Side-chain requirements of a minibinder against YhbY

The surface covered by the binder on YhbY, a ribosome assembly RNA-binding protein from a Marinimicrobia bacterium, consists of a helix near the N terminus and a mostly looped stretch near the C terminus. Together they present a hydrophobic patch bordered by charged side chains, many of them lysines. The binder is a helical protein of 78 residues. All structures and binding effects described here are model predictions, and experiments might show otherwise.

Target sequence: MEINSKQKQLLKGVAHNTKPSIIIGKDGLTPGTLQSIKKALESKELIKIKFNAFKDSKNELAKNIELETKSSIISKIGNVFIYFRQNPDIEKRKYFLDKEI

Starting binder sequence: SFKERFIREFLRQNPGLSPQELRVQAFREFFRLLQEQLDQLEREKGGEFSDEETREAFPFSFDDFNDLLRELIREQQQ

Here is the predicted structure of the unmutated complex.
Amino acid sequence: MEINSKQKQLLKGVAHNTKPSIIIGKDGLTPGTLQSIKKALESKELIKIKFNAFKDSKNELAKNIELETKSSIISKIGNVFIYFRQNPDIEKRKYFLDKEI
Amino acid sequence: SFKERFIREFLRQNPGLSPQELRVQAFREFFRLLQEQLDQLEREKGGEFSDEETREAFPFSFDDFNDLLRELIREQQQ
């Protein structure tokens, strides 16, 4: 899904008051952590992932997460990355972003 | 509160919609209004505004809006 710069700014603003949903620690991106990220995206669509470890490689891990979960990185603030994946099931979807504004 | 007034007014204006239709349309209207608010802020600041100014335009969490929306839809359907 393509997300333009205005949509990213809107999502960044909405995400401000949310707590990190997932914390990446010393165990890194395990299959269990990846499954937790997929579940969080499915239910919330917009999540924060905080890297408490792997600070030198966090950008590469963040890219891998984006690919493995088919989500988009909206922004990063220090060690926190904001991810978005719109739910394809309209009955579960919360974020209705217009394609053209 | 603004979000409660927004949801109650929305529900009043759309009495024939199912709970699912109300949820979808309320989310669409919520995001449309937020986009309009950001567009207005952009005009007032001459094209750019800070992350802090963006955050001030969003005074409540989306999770709180969603929770209240579910509650008020359930209340109306009783």
């Amino acid at each position: 899904m393509e997300i333009n710069s205005k949509q990213k700014q809107l999502l960044k603003g909405v995400a401000h008051n949310t707590k990190p949903s997932i914390i990446i620690g010393k165990d890194g991106l395990t299959p269990g952590t990846l499954q937790s990220i997929k579940k969080a995206l499915e239910s919330k669509e917009l999540i924060k992932i905080k890297f408490n470890a792997f600070k030198d490689s966090k950008n590469e891990l963040a890219k891998n997460i984006e690919l493995e979960t088919k989500s988009s990185i909206i922004s990063k603030i220090g060690n926190v990355f904001i991810y978005f994946r719109q739910n394809p099931d309209i009955e579960k979807r919360k974020y209705f972003l217009d394609k053209e504004i | 509160s603004f979000k409660e007034r927004f949801i109650r007014e929305f529900l009043r204006q759309n009495p024939g919609l199912s709970p699912q239709e109300l949820r979808v349309q309320a989310f669409r209207e919520f995001f449309r209004l937020l986009q309009e608010q950001l567009d207005q802020l952009e005009r007032e600041k001459g094209g750019e505004f800070s992350d802090e100014e963006t955050r001030e335009a969003f005074p409540f969490s989306f999770d709180d809006f969603n929770d209240l929306l579910r509650e008020l839809i359930r209340e109306q359907q009783q």

In the starting design, helix 2 of the binder lays Phe27 and Phe31 against target Leu10, Lys94, Tyr95 and Phe96. Binder helix 3 runs along target Lys12, Gly13 and His16, while helix 4 reaches Val14, Lys94 and Tyr95. Each variant is made from, and compared with, the best binder so far, termed the reference.

The first variant combines arginine 23 to glutamate with phenylalanine 31 to tyrosine, both in helix 2, and scores below the starting design. Arg23 hydrogen-bonds to the backbone of target Ile90, Glu91 and Arg93, whereas glutamate cannot donate such bonds and finds no stable partner. The pose shifts, and Tyr31 keeps target Tyr95 but exchanges Leu10 for Val14. Neither mutation can be blamed separately.

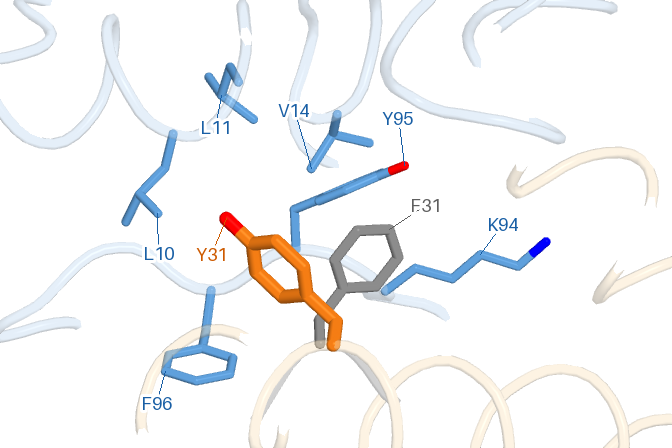
Phenylalanine 31 (gray, old binder superposed on the new pose) to tyrosine (orange), with target residues including Leu10, Val14 and Tyr95 in blue. Throughout, dashed lines are the polar contacts of just the one model drawn; some don't hold up in repeat predictions, and the text doesn't count them.

Phenylalanine 58 to isoleucine, in the loop after helix 3, is predicted to be beneficial and is carried forward. The ring rests against target Leu10, Gly13 and Val14, which the smaller isoleucine only grazes, so local contacts do not explain the gain. It may arise from adjustments elsewhere, as binder Arg23 now meets target Phe96 and binder Phe27 meets Tyr95.

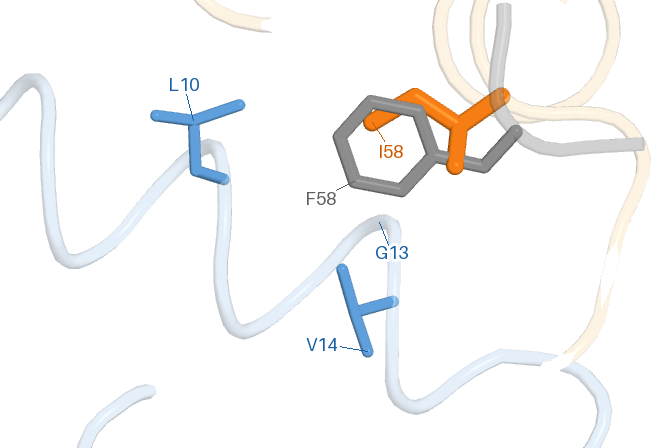
Phenylalanine 58 to isoleucine, beside target Leu10, Gly13 and Val14.

Valine 24 to isoleucine and glutamine 35 to histidine, made together in helix 2, score above the reference, and both are retained. In a shifted pose, position 24 moves from target Phe96 to Glu91. Where Gln35 only brushes the target, His35 lies against its Leu10 and Lys99 and hydrogen-bonds to the backbone of Leu97. An imidazole offers both a flat face and polar nitrogens, which may suit this mixed site, although this comparison cannot apportion the credit.

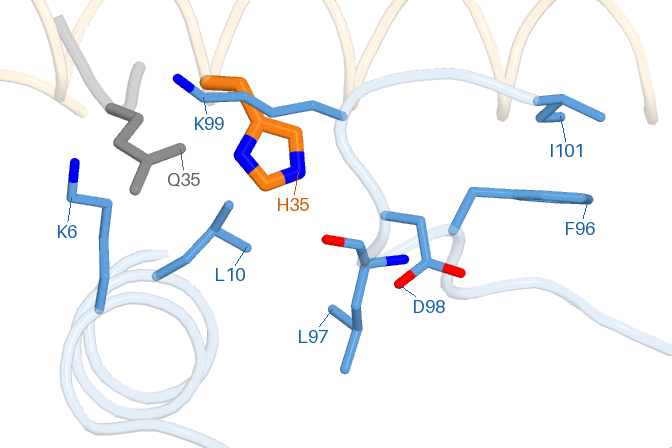
Glutamine 35 to histidine, with target residues including Leu10, Leu97 and Lys99.

Phenylalanine 27 to glutamate is predicted to be strongly deleterious. The ring spans target Lys94 and Phe96, but the glutamate contacts only Phe96 and forms no salt bridge with the lysine. The likely cost is that of replacing broad nonpolar contact with an uncompensated charge.

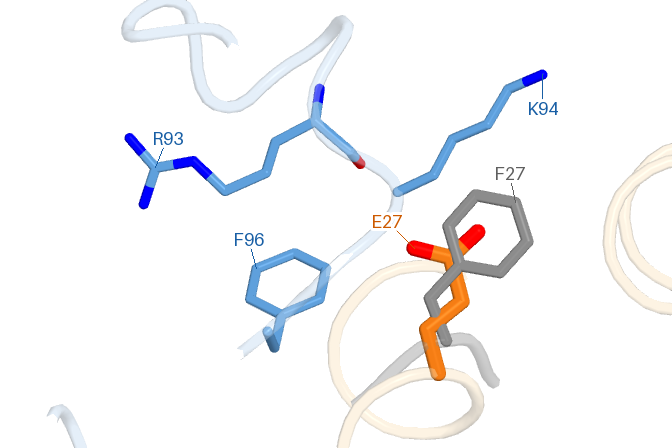
Phenylalanine 27 to glutamate, near target Arg93, Lys94 and Phe96.

In helix 4, phenylalanine 62 to methionine scores far below the reference. Phe62 sits against target Val14, Lys94 and Tyr95 and shares a main-chain hydrogen bond with Val14. Methionine loses that bond and the Lys94 contact, and the pose shifts, parting binder Phe27 from Lys94 and binder Phe31 from Tyr95. The flexible chain may seat the binder less well across the patch.

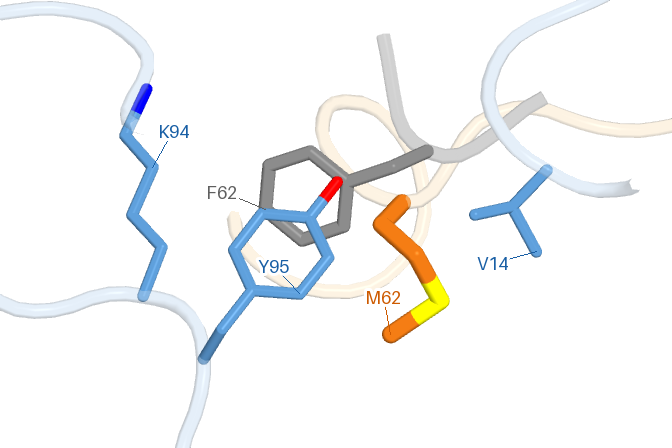
Phenylalanine 62 to methionine, with target Val14, Lys94 and Tyr95.

Mutation of phenylalanine 31 to glutamine is predicted to be deleterious. Phe31 joins the two parts of the site by touching target Leu10, Tyr95 and Phe96, while glutamine, in a shifted pose, keeps only Leu10. A polar amide is probably a poor match for these hydrophobic surroundings.

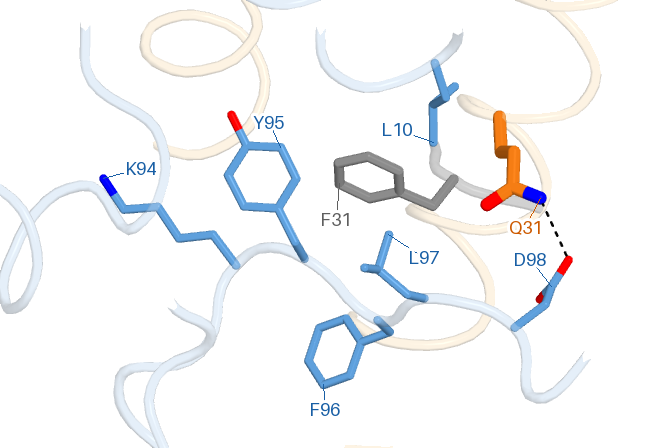
Phenylalanine 31 to glutamine, with target residues including Leu10, Tyr95 and Phe96.

At the adjacent position, phenylalanine 30 to tryptophan scores below the reference. Both rings contact target Val14, so the larger indole gains no new partner. Its bulk may instead displace the binder, since the pose shifts and binder Phe27 and Arg28 lose target Lys94 and Phe96, respectively.

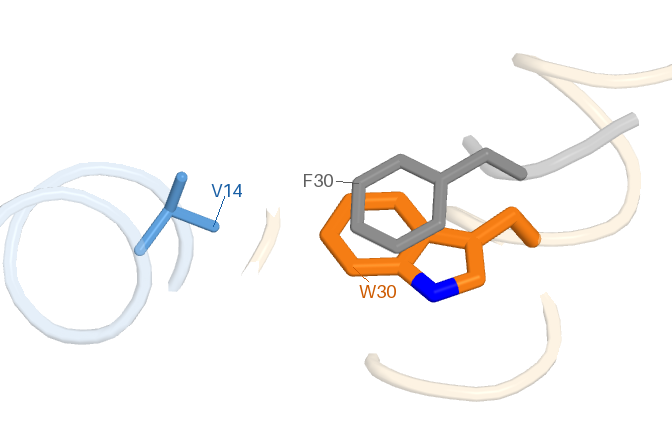
Phenylalanine 30 to tryptophan, beside target Val14.

Pairing phenylalanine 31 to leucine with aspartate 39 to glutamate, further along helix 2, is predicted to be neutral, and the reference stands. Leu31 keeps target Leu10 but not Tyr95 or Phe96, and Glu39 lacks the salt bridges that aspartate makes with target Lys6 and Lys99. The binder adopts a different pose, which may offset these losses, so neither mutation is shown to be harmless in the reference pose.

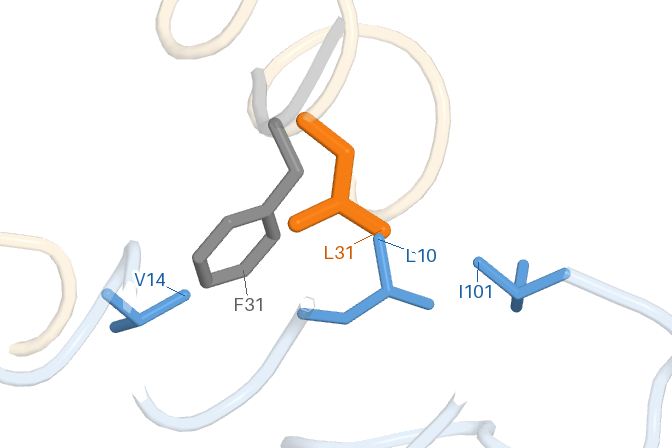
Phenylalanine 31 to leucine, with the old binder superposed on the new pose, near target Leu10, Val14 and Ile101.

Phenylalanine 62 to tyrosine scores below the reference. Tyrosine keeps the main-chain bond to target Val14 and adds a hydrogen bond to the backbone of Lys94, but gives up its packing against Val14. Binder Phe27 also loses Lys94. The new bond apparently does not repay the cost of accommodating the hydroxyl.

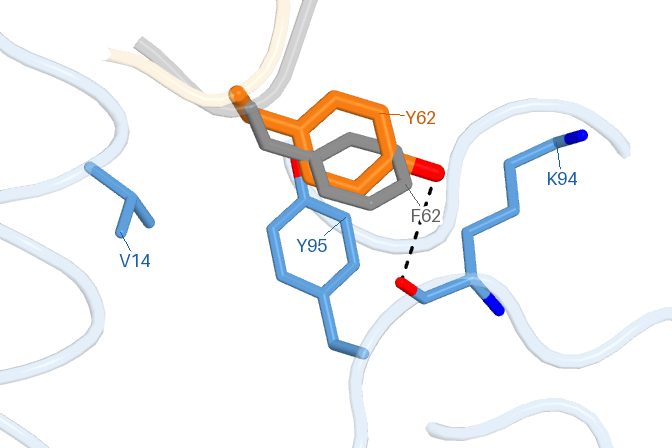
Phenylalanine 62 to tyrosine, with target Val14, Lys94 and Tyr95.

Phenylalanine 62 to leucine is predicted to be neutral and is not adopted. Of the ring's target partners, leucine retains only Tyr95, yet the pose holds. Aromaticity therefore seems dispensable here, and the methionine penalty more plausibly reflects the displaced binder than the contacts lost at this position.

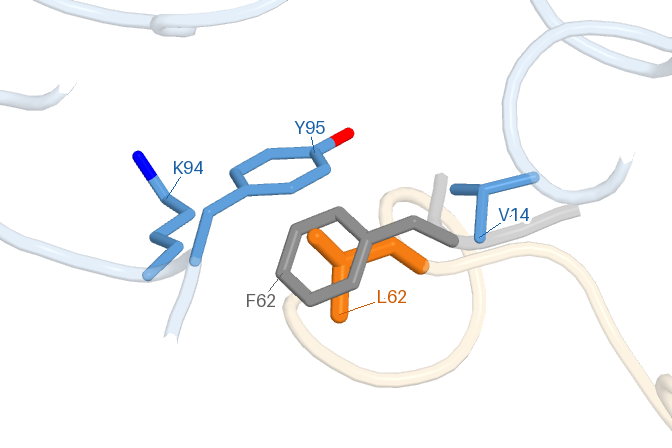
Phenylalanine 62 to leucine, with target Val14, Lys94 and Tyr95.

One turn along helix 4, asparagine 66 to glutamine scores above the reference, and this variant replaces it. Asparagine scarcely reaches target Lys94, whereas glutamine lies against it and forms a hydrogen bond. The extra methylene probably brings the same amide chemistry within range.

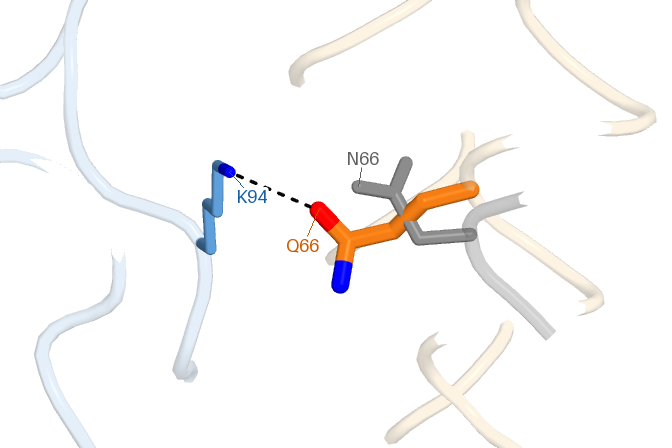
Asparagine 66 to glutamine, beside target Lys94.

Glutamine 20 to asparagine, early in helix 2, scores level with the reference, which is kept. The shorter amide preserves the hydrogen bond to target Glu91 and loses only its packing against that residue, which appears to matter little.

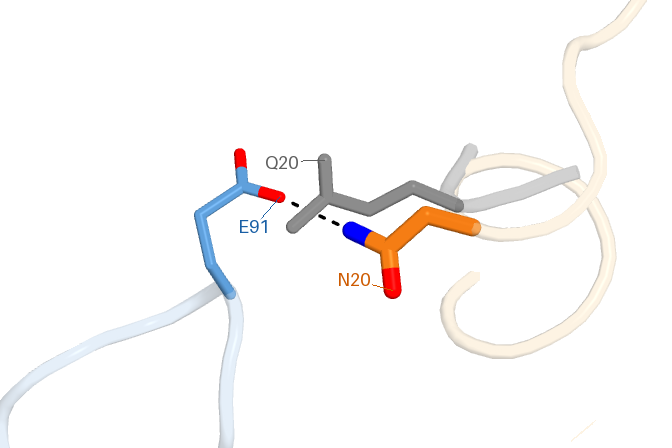
Glutamine 20 to asparagine, beside target Glu91.

For aspartate 39 to serine, the predicted effect is strongly deleterious. Asp39 forms a salt bridge with target Lys99 in the current reference, while the short, uncharged serine makes no lasting contact and the pose shifts. The earlier glutamate variant also lacks the bridge but is neutral, so negative charge near these lysines may matter more than one particular pair. That variant's second mutation and different pose leave this uncertain.

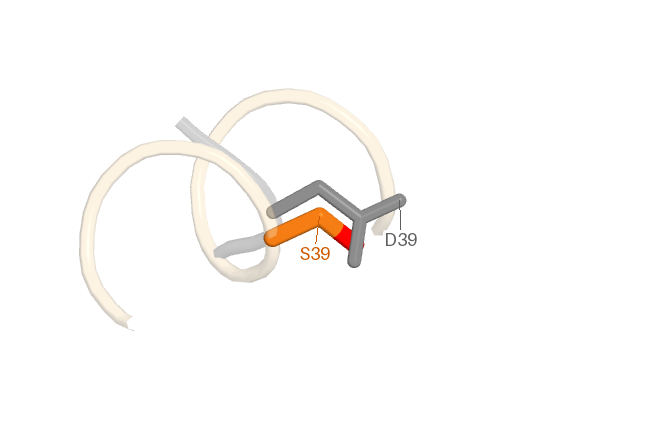
Aspartate 39 to serine, with the old binder superposed on the new pose and no target residue near enough to draw.

Reverting histidine 35 to glutamine gives a variant that scores far below the reference. Contacts with target Leu10, Leu97 and Lys99 disappear, along with the bond to the Leu97 backbone, leaving a glancing touch on Ile101. The neighboring salt bridge from binder Asp39 to Lys99 is also lost. Because Ile24 remains in the binder, this variant isolates the histidine and suggests that it helps hold the target's C-terminal loop against helix 2.

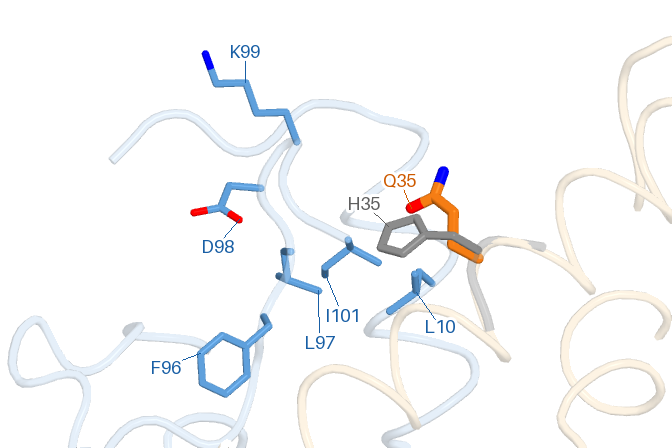
Histidine 35 to glutamine, with target residues including Leu10, Leu97, Lys99 and Ile101.

Arginine 28 to alanine, also in helix 2, is predicted to be deleterious. Alanine still touches target Phe96 but cannot replace the salt bridge to Glu100. With no other contacts changing, the missing charge pair is the most likely cause.

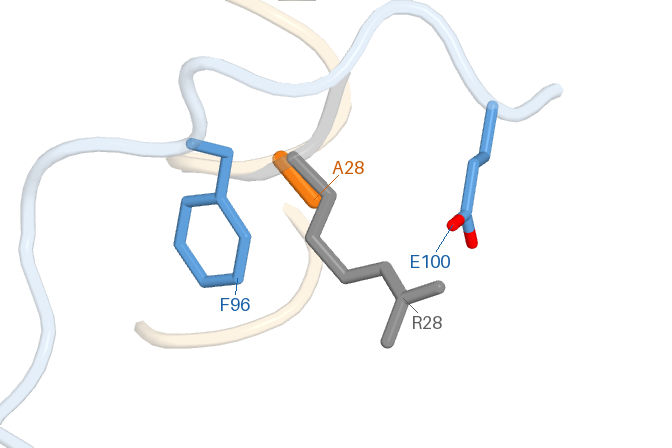
Arginine 28 to alanine, near target Phe96 and Glu100.

In helix 3, arginine 55 to phenylalanine scores below the reference. Arginine leans on target His16, and the ring extends this contact to Lys12 and Gly13. However, binder His35 loses its bond to the target backbone and binder Leu34 leaves target Leu10. These losses may outweigh the added packing on a fairly polar part of the surface.

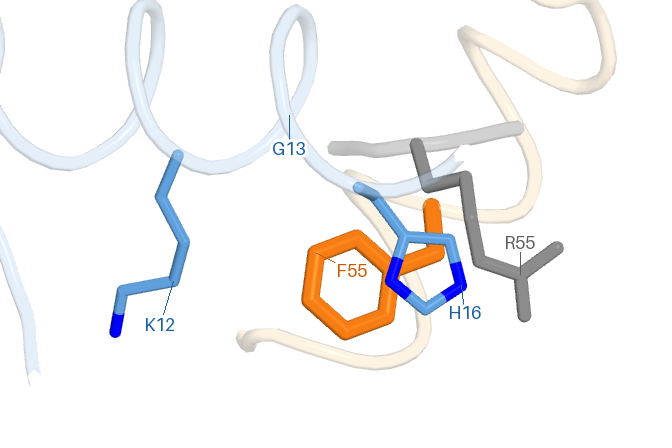
Arginine 55 to phenylalanine, with target Lys12, Gly13 and His16.

Glutamate 42 to lysine, late in helix 2, is predicted to be strongly deleterious. The glutamate forms a salt bridge with target Lys6, whereas the lysine finds no steady partner and the pose shifts. Reversing the charge probably turns an attraction into a repulsion.

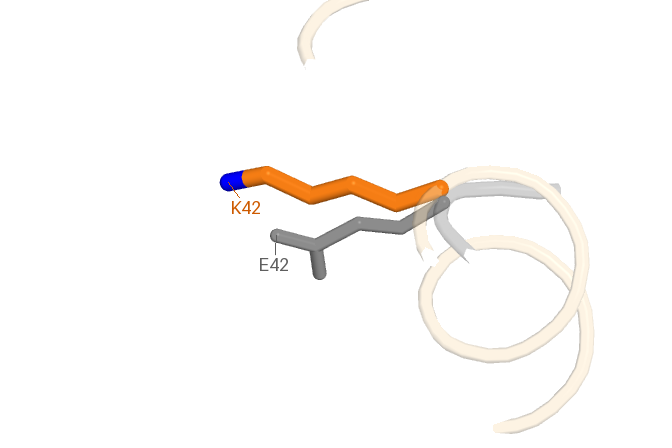
Glutamate 42 to lysine, with the old binder superposed on the new pose and no target residue within drawing range.

The best design overall carries phenylalanine 58 to isoleucine, valine 24 to isoleucine, glutamine 35 to histidine and asparagine 66 to glutamine. It scores far above the starting design, and its interface is predicted with confidence.

Final binder sequence: SFKERFIREFLRQNPGLSPQELRIQAFREFFRLLHEQLDQLEREKGGEFSDEETREAIPFSFDDFQDLLRELIREQQQ

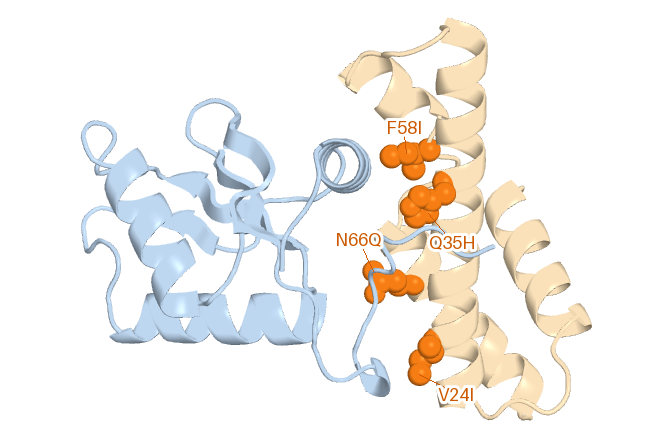
The final complex, with the target in pale blue, the binder in pale orange and side chains that differ from the start as orange spheres.

Against this target, the predictions favor a binder whose helix 2 carries much of the interface. Its Phe27 and Phe31 provide nonpolar cover for target Leu10, Lys94, Tyr95 and Phe96, and its His35 combines packing with a hydrogen bond to the target's Leu97 backbone. Around this center they favor complementary charge, with acids at binder positions 39 and 42 facing target Lys99 and Lys6, and arginine at 28 facing Glu100. Elsewhere on the binder, position 66 prefers an amide long enough to reach target Lys94, position 58 prefers isoleucine to phenylalanine, position 62 accepts phenylalanine or leucine, and position 20 accepts either amide. The separate value of Ile24 is unresolved.

The predictions disfavor glutamate at binder position 27, glutamine at 31 or 35, methionine or tyrosine at 62, and removal or reversal of the flanking charges. They also disfavor tryptophan at 30 and phenylalanine at 55, where added aromatic surface comes with the loss of contacts elsewhere in the interface.